Designing a helical minibinder against an archaeal HPr domain

An arginine on a loop of the target, flanked by a threonine and a histidine, marked one edge of the binding site. Beside it lay a sheet with exposed aromatic and aliphatic side chains. The target was an HPr domain-containing protein from Archaea, and the binder was a 68-residue helical miniprotein.

Target sequence: MAISVRLCSGRTSFEVTTGIKIDLIKASGKLKAKVATRHILLLNYMGVDVSMYPSGRMLIKAQNEESSLKIAGYLLDELGLAEPPKT

Starting binder sequence: SEEEMIREIAEELKRNGFSDKEIRDFVRTIREMIKDARENEPDGDLDDRIIFKIAEFLQMVLEAKRKQ

This is the structural model for those sequences.
């Protein structure tokens, strides 16, 4: 996973690039989505706004980079797409 | 396609409790955003940049509805 910072409407959004393609319609069956289409999945996860895309890119409006990476990992786990990191 | 995406968005907005009038206004805004993007890339597929703008717009209208 790679992360970058994107400023959006004067607020910081963290862009997480997972590299894992996501079927957003299938994902919407596993997550409680506010909006679910084939191009955009919008949800609020643990109080944090998340936008998810088919490329596996996520825009996460968390407080910092660490929280954004944790949220991305939790979402991939819930979708059954993450391989746990080696310890 | 663009029209399939717009229809899907409109259906999701209805599920979120927006009126038909509100949805028509939002769809018009989204069509204008796509039209502006196409004037810069007339024969390309919808790219990530316009998709991110649409998502941003939707997050804004959803937040505004929650604050009513």
């Amino acid at each position: 996973m790679a992360i970058s910072v994107r400023l959006c409407s004067g607020r910081t959004s963290f862009e997480v690039t997972t590299g894992i393609k996501i079927d957003l319609i299938k994902a919407s069956g596993k997550l409680k989505a506010k909006v679910a289409t084939r191009h955009i999945l919008l949800l609020n996860y643990m109080g944090v706004d998340v936008s998810m895309y088919p490329s596996g890119r996520m825009l996460i409006k968390a407080q910092n980079e660490e929280s954004s990476l944790k949220i991305a990992g939790y979402l991939l786990d819930e979708l059954g797409l993450a391989e746990p990191p080696k310890t | 396609s663009e029209e399939e995406m717009i229809r899907e968005i409109a259906e999701e907005l209805k599920r979120n409790g927006f009126s038909d009038k509100e949805i028509r206004d939002f769809v018009r805004t989204i069509r204008e955003m796509i039209k502006d993007a196409r004037e810069n890339e007339p024969d390309g597929d919808l790219d990530d940049r316009i998709i991110f703008k649409i998502a941003e717009f939707l997050q804004m209208v959803l937040e505004a509805k929650r604050k009513q």

All structures and binding effects described here came from computation, not from measurement. Binder helix 1 ran along target residues K34 to H39, while helix 3 lay across target I40, L42 and Y53. Each design added substitutions to the template, meaning the best binder so far, and was compared with it. Substitutions always refer to the binder.

The first design was E8Q+I9Q. Binder E8 had touched target T37 and held R38 through a salt bridge and a backbone hydrogen bond, while I9 only grazed T37. The pair was predicted to be strongly deleterious. No reliable binding mode emerged, so the cause was uncertain, although glutamine could supply neither the charge of glutamate nor the nonpolar bulk of isoleucine.

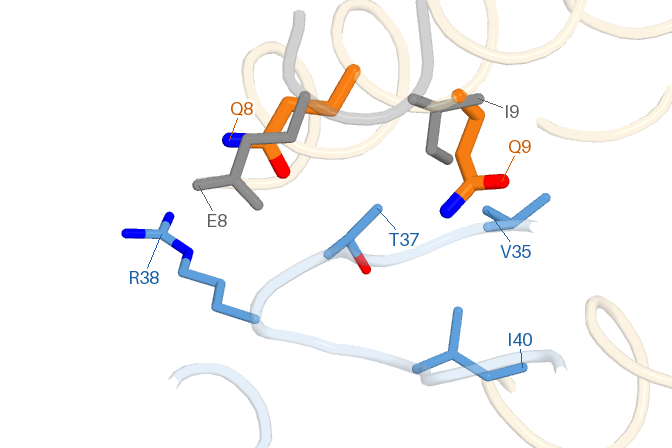
E8Q+I9Q near target T37 and R38, with old side chains gray, new ones orange and target residues blue. In every panel, a dashed line is a polar contact in that particular model; some don't hold up in repeat predictions, and the text doesn't count them.

In F52E+I54V+E56Y, the original phenylalanine had rested on target Y53, R57 and L59, the isoleucine on I40, and the glutamate on C8. This design underperformed in silico. Binder V54 still reached I40 and Y56 found no steady partner, while E52 brought a negative charge close to target E15, a plausible source of repulsion.

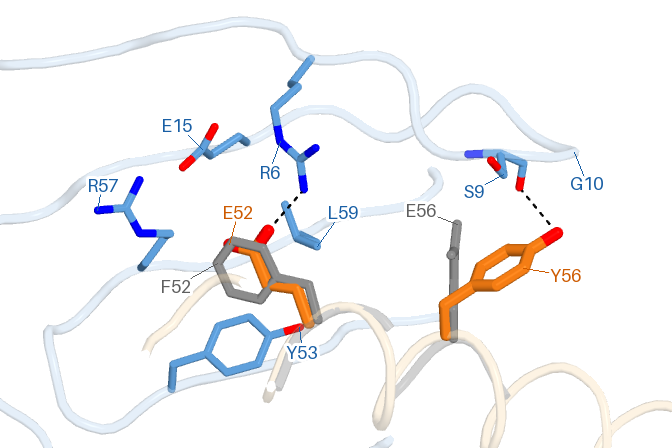
F52E and E56Y with target E15, Y53, R57 and L59.

D48S+E56D replaced the salt-bridge partner of target R57 and shortened the side chain lying against target C8. Affinity was expected to fall. Binder D56 gained a hydrogen bond to target S9 and a salt bridge to K61, but S48 lost touch with the target. The new bonds may not have repaid the loss at R57.

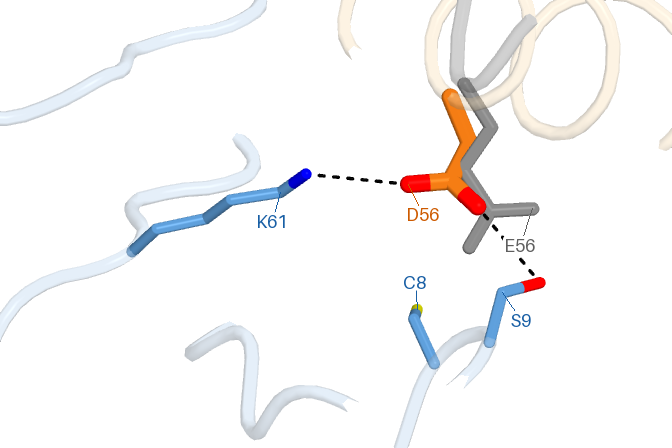
E56D with target C8, S9 and K61.

Next came E4T+I54L, where the glutamate had paired with target R38 and the isoleucine had leaned on I40. The modelled interface deteriorated sharply. Binder L54 kept the I40 contact, whereas T4 hardly reached R38. Losing the charge pair was the likelier cause, though the altered shape at position 54 could have contributed.

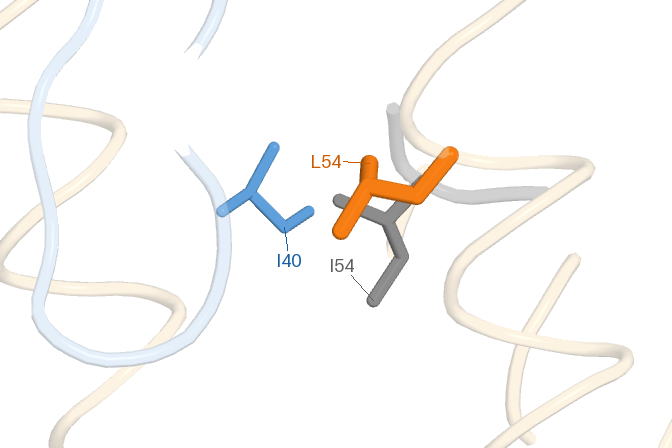
I54L beside target I40.

I51L+A55S altered two helix 3 residues that both sat against target I40 and Y53. The design outperformed the template in silico and replaced it. Binder L51 retained both contacts, and S55 hydrogen-bonded to Y53. A small hydroxyl plausibly suited the polar tip of this tyrosine, but the two substitutions were not separated.

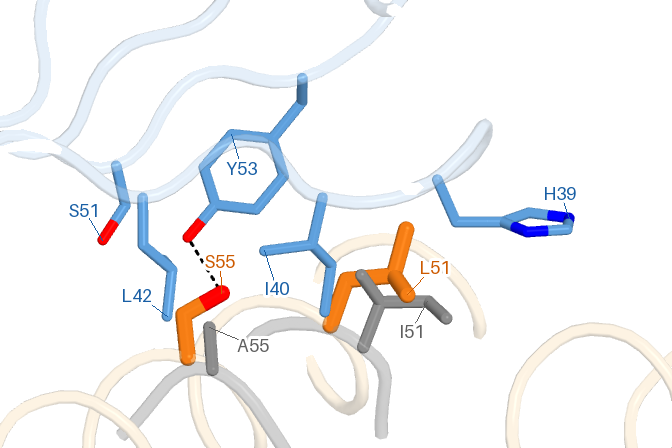
I51L+A55S with target H39, I40 and Y53.

In E11R+Q59W, the glutamate had lacked a steady partner, and the glutamine had touched target L42 and D49 and hydrogen-bonded to K34 and the V50 backbone. The pair was expected to enhance affinity, and both were carried forward. Binder R11 bonded to the backbone of target A36. Binder W59 spread over target K34, L42, L43 and D49 and hydrogen-bonded to S51, so its indole probably suited a patch offering both broad nonpolar surface and a polar partner.

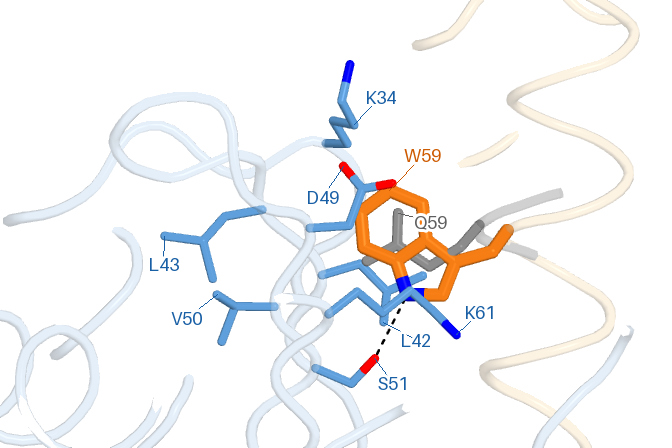
Q59W with target K34, L42, L43, D49 and S51.

R15E+L62D changed an arginine bonded to the backbone of target A33 and K34, and a leucine resting on K34. The predicted effect was severely deleterious. Although binder D62 formed a salt bridge with K34, the new glutamate had no lasting contact and the binder shifted, breaking the bond of E4 to target R38 and that of E8 to its backbone. The added acids may have favored a poorer placement.

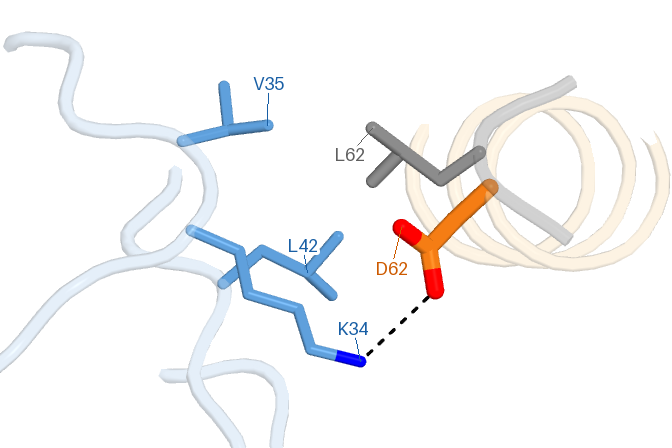
L62D with target K34, V35 and L42.

R49Y+W59K+L62F combined a position without steady contacts, the tryptophan over target L42 and L43, and the leucine on target K34. Modelled affinity was reduced. Binder Y49 remained unengaged, and F62 extended to target V35 and L42. Binder K59 kept L42 and the bond to target S51 but gave up K34, L43 and D49, suggesting that a slender chain could not replace the broad ring.

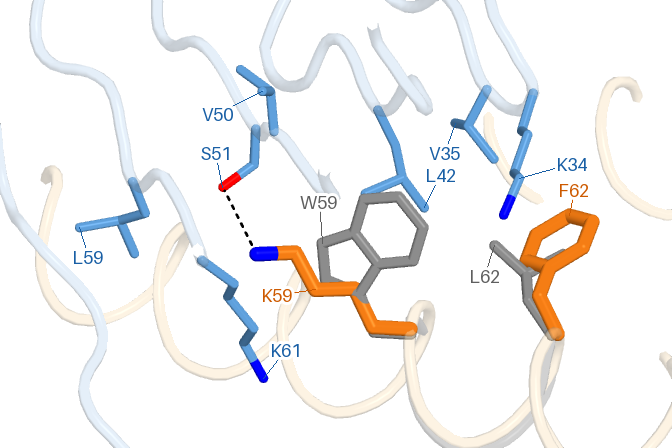
W59K+L62F with target K34, V35, L42 and S51.

Before I9N+F52L, the isoleucine had brushed target T37, and the phenylalanine had covered target R6, E15, Y53 and L59. The modelled interface deteriorated. Binder L52 reached only L59, and N9 made glancing contacts with V35 and T37. Reduced coverage of the sheet could explain this, as could a polar residue disturbing the seating of helix 1.

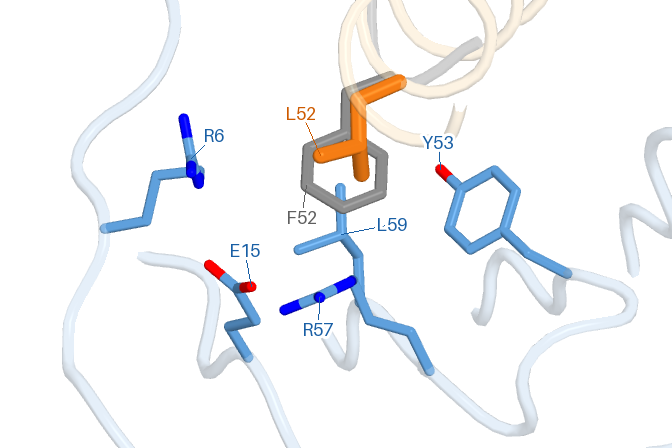
F52L with target R6, E15, Y53 and L59.

M5F+R49Q+F52I exchanged a methionine touching target H39, an unengaged arginine, and the same phenylalanine on the sheet. The combination was predicted to be neutral. Binder F5 reached target T37, H39 and I40, Q49 skimmed R6, and I52 held Y53 and L59 but not R6 or E15. A gain on the loop may have offset a loss on the sheet.

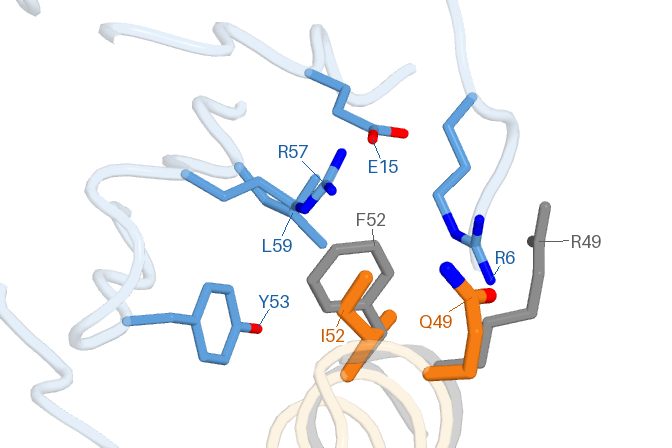
F52I and R49Q with target R6, E15, Y53 and L59.

E8P+I9F replaced the glutamate bound to target R38 and its neighbor, which lightly touched T37. The design underperformed by a wide margin in silico. Binder F9 met target V35, T37 and I40, but P8 kept only T37, and binder R11, E12 and R15 each lost a bond to the target backbone. Proline removed the charge and, lacking an amide hydrogen, probably distorted the helix.

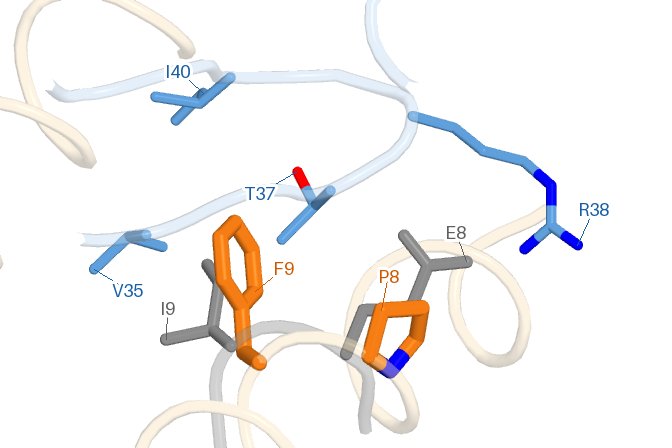
E8P+I9F with target V35, T37, R38 and I40.

R15G+R49Y removed the side chain bonded to the backbone of target A33 and K34 and changed the unengaged arginine. Predicted affinity stayed about the same, and the template was retained. Neither new residue held the target, and binder R11 lost its bond to A36. These backbone bonds therefore seemed dispensable, so their loss was a poor explanation for the earlier R15E+L62D result.

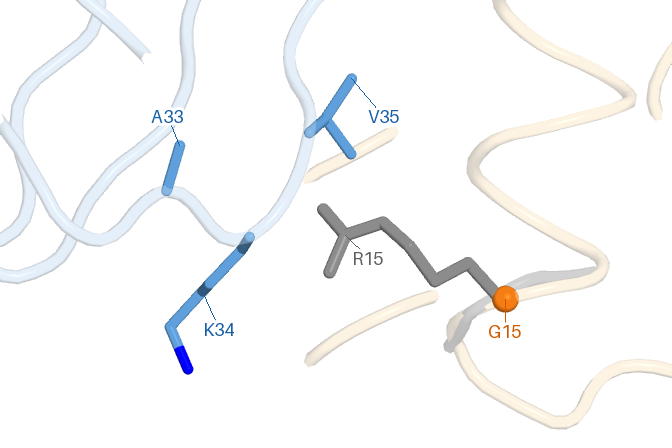
R15G with target A33, K34 and V35.

In I9V+L58M, the old residues had grazed target T37 and rested on L42, respectively. The modelled interface neither improved nor deteriorated appreciably. Binder V9 still grazed T37, and M58 lay against V35 instead of L42. Both positions apparently tolerated these modest nonpolar exchanges.

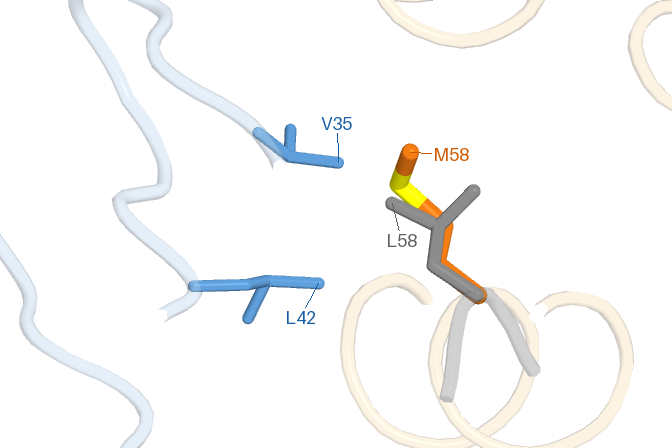
L58M with target V35 and L42.

E8A+R15D+S55A changed the binder's partners for target R38, the A33 and K34 backbone, and the Y53 side chain. Together they were expected to reduce affinity. Binder A8 touched only T37, D15 was unengaged, and A55 sat against I40 and Y53 without a hydrogen bond. Since position 15 had tolerated glycine, the lost bonds to R38 and Y53 were likelier causes, though an acid at 15 might itself have been unfavorable.

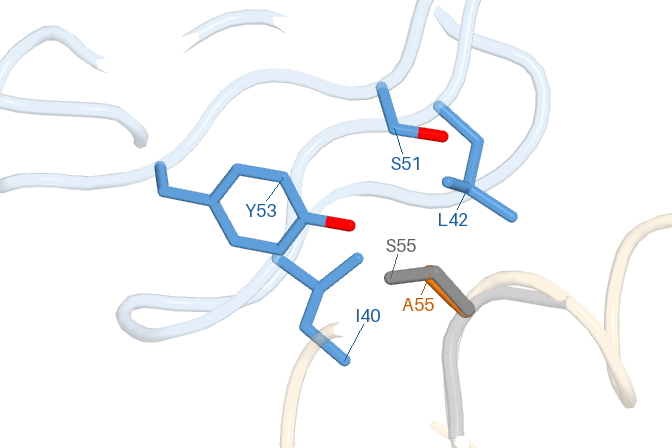
S55A with target I40 and Y53.

E2D+M5F+K67Q paired a change to the methionine on target H39 with two terminal positions that had no steady contacts. It was predicted to be beneficial and became the template. Binder F5 again spanned target T37, H39 and I40, while D2 and Q67 stayed off the interface. The wider aromatic contact was the most likely reason, although indirect effects of the other two could not be excluded.

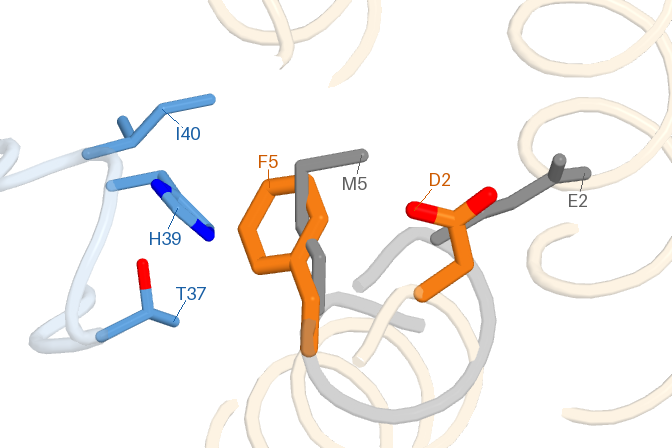
M5F and E2D, with target T37, H39 and I40.

L51S+F52D+L58V targeted three nonpolar binder residues: the first touched target H39, I40 and Y53, the second R6, E15, Y53 and L59, and the third L42. The modelled interface deteriorated. Binder D52 formed salt bridges with target R6 and R57 and a hydrogen bond to Y53, and V58 kept L42. However, binder positions 51, 54 and 55 all lost I40, and the polar bonds apparently did not compensate for the lost packing.

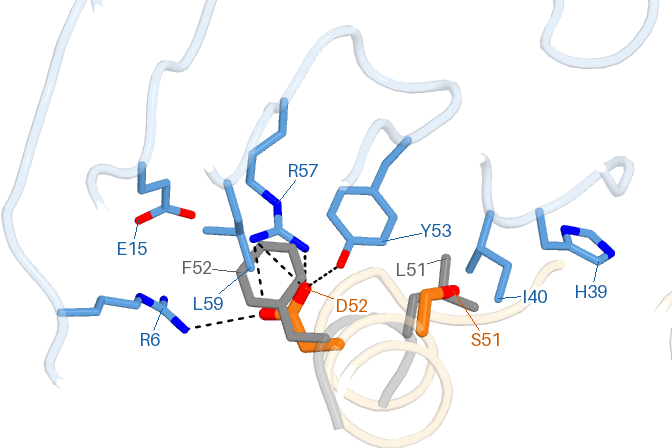
F52D and L51S with target R6, I40, Y53 and R57.

For F5L+E8W, the phenylalanine had covered target T37, H39 and I40, and the glutamate had gripped R38. The design underperformed in silico. Binder L5 no longer reached I40, and W8 touched target I25 and T37 but not R38. Bulk seemed a poor replacement for charge, though the smaller residue at 5 may have shared the blame.

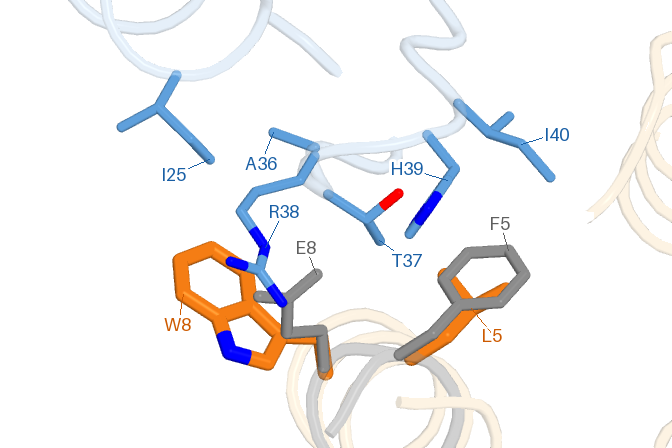
F5L+E8W with target I25, T37, R38 and I40.

L58V+W59N shrank the leucine on target L42 and the tryptophan over K34, L42, L43 and D49. The predicted effect was deleterious. Binder V58 kept L42, but N59 only skimmed target K34, L42 and S51. As with lysine, the likely cost was leaving this patch poorly covered.

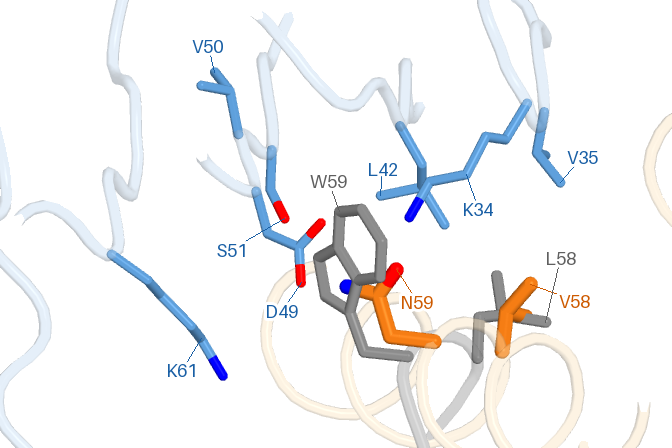
L58V+W59N with target K34, L42, D49 and S51.

The best design overall was therefore the one produced by E2D+M5F+K67Q, which also carried I51L+A55S and E11R+Q59W. It far outperformed the starting binder in silico, and its interface was predicted with confidence.

Final binder sequence: SDEEFIREIARELKRNGFSDKEIRDFVRTIREMIKDARENEPDGDLDDRILFKISEFLWMVLEAKRQQ

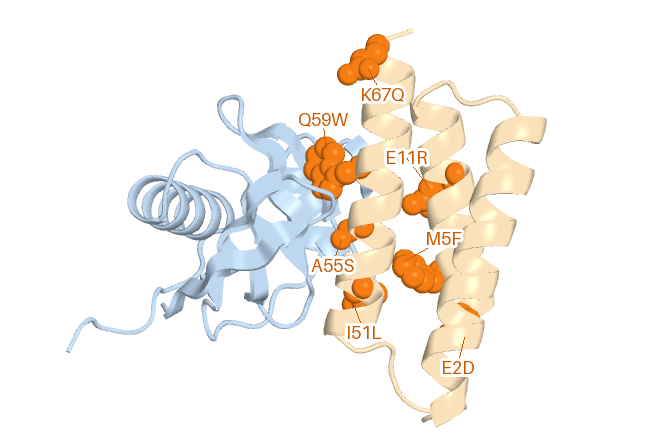
The final complex, with the target pale blue, the binder pale orange and side chains that differ from the start as orange spheres.

The predictions favored a nonpolar center bordered by well-placed acids, although every inference rested on grouped substitutions. On helix 1, they favored glutamates at binder positions 4 and 8 for target R38, and phenylalanine at 5 across target T37, H39 and I40. On helix 3, they favored aspartate at 48 for target R57, leucine at 51 and isoleucine at 54 around target I40, and serine at 55 bonded to target Y53. Large rings suited the sheet: phenylalanine at 52 over target Y53 and L59, and tryptophan at 59 over target L42 and L43. Binder positions 9 and 58 accepted modest nonpolar exchanges, and 15 and 49 showed some freedom.

The predictions disfavored removing the acids facing target R38, putting proline within helix 1, and replacing the tryptophan with a smaller side chain. They also disfavored designs with acids in place of the nonpolar residues at binder positions 52 or 62, even when new salt bridges formed.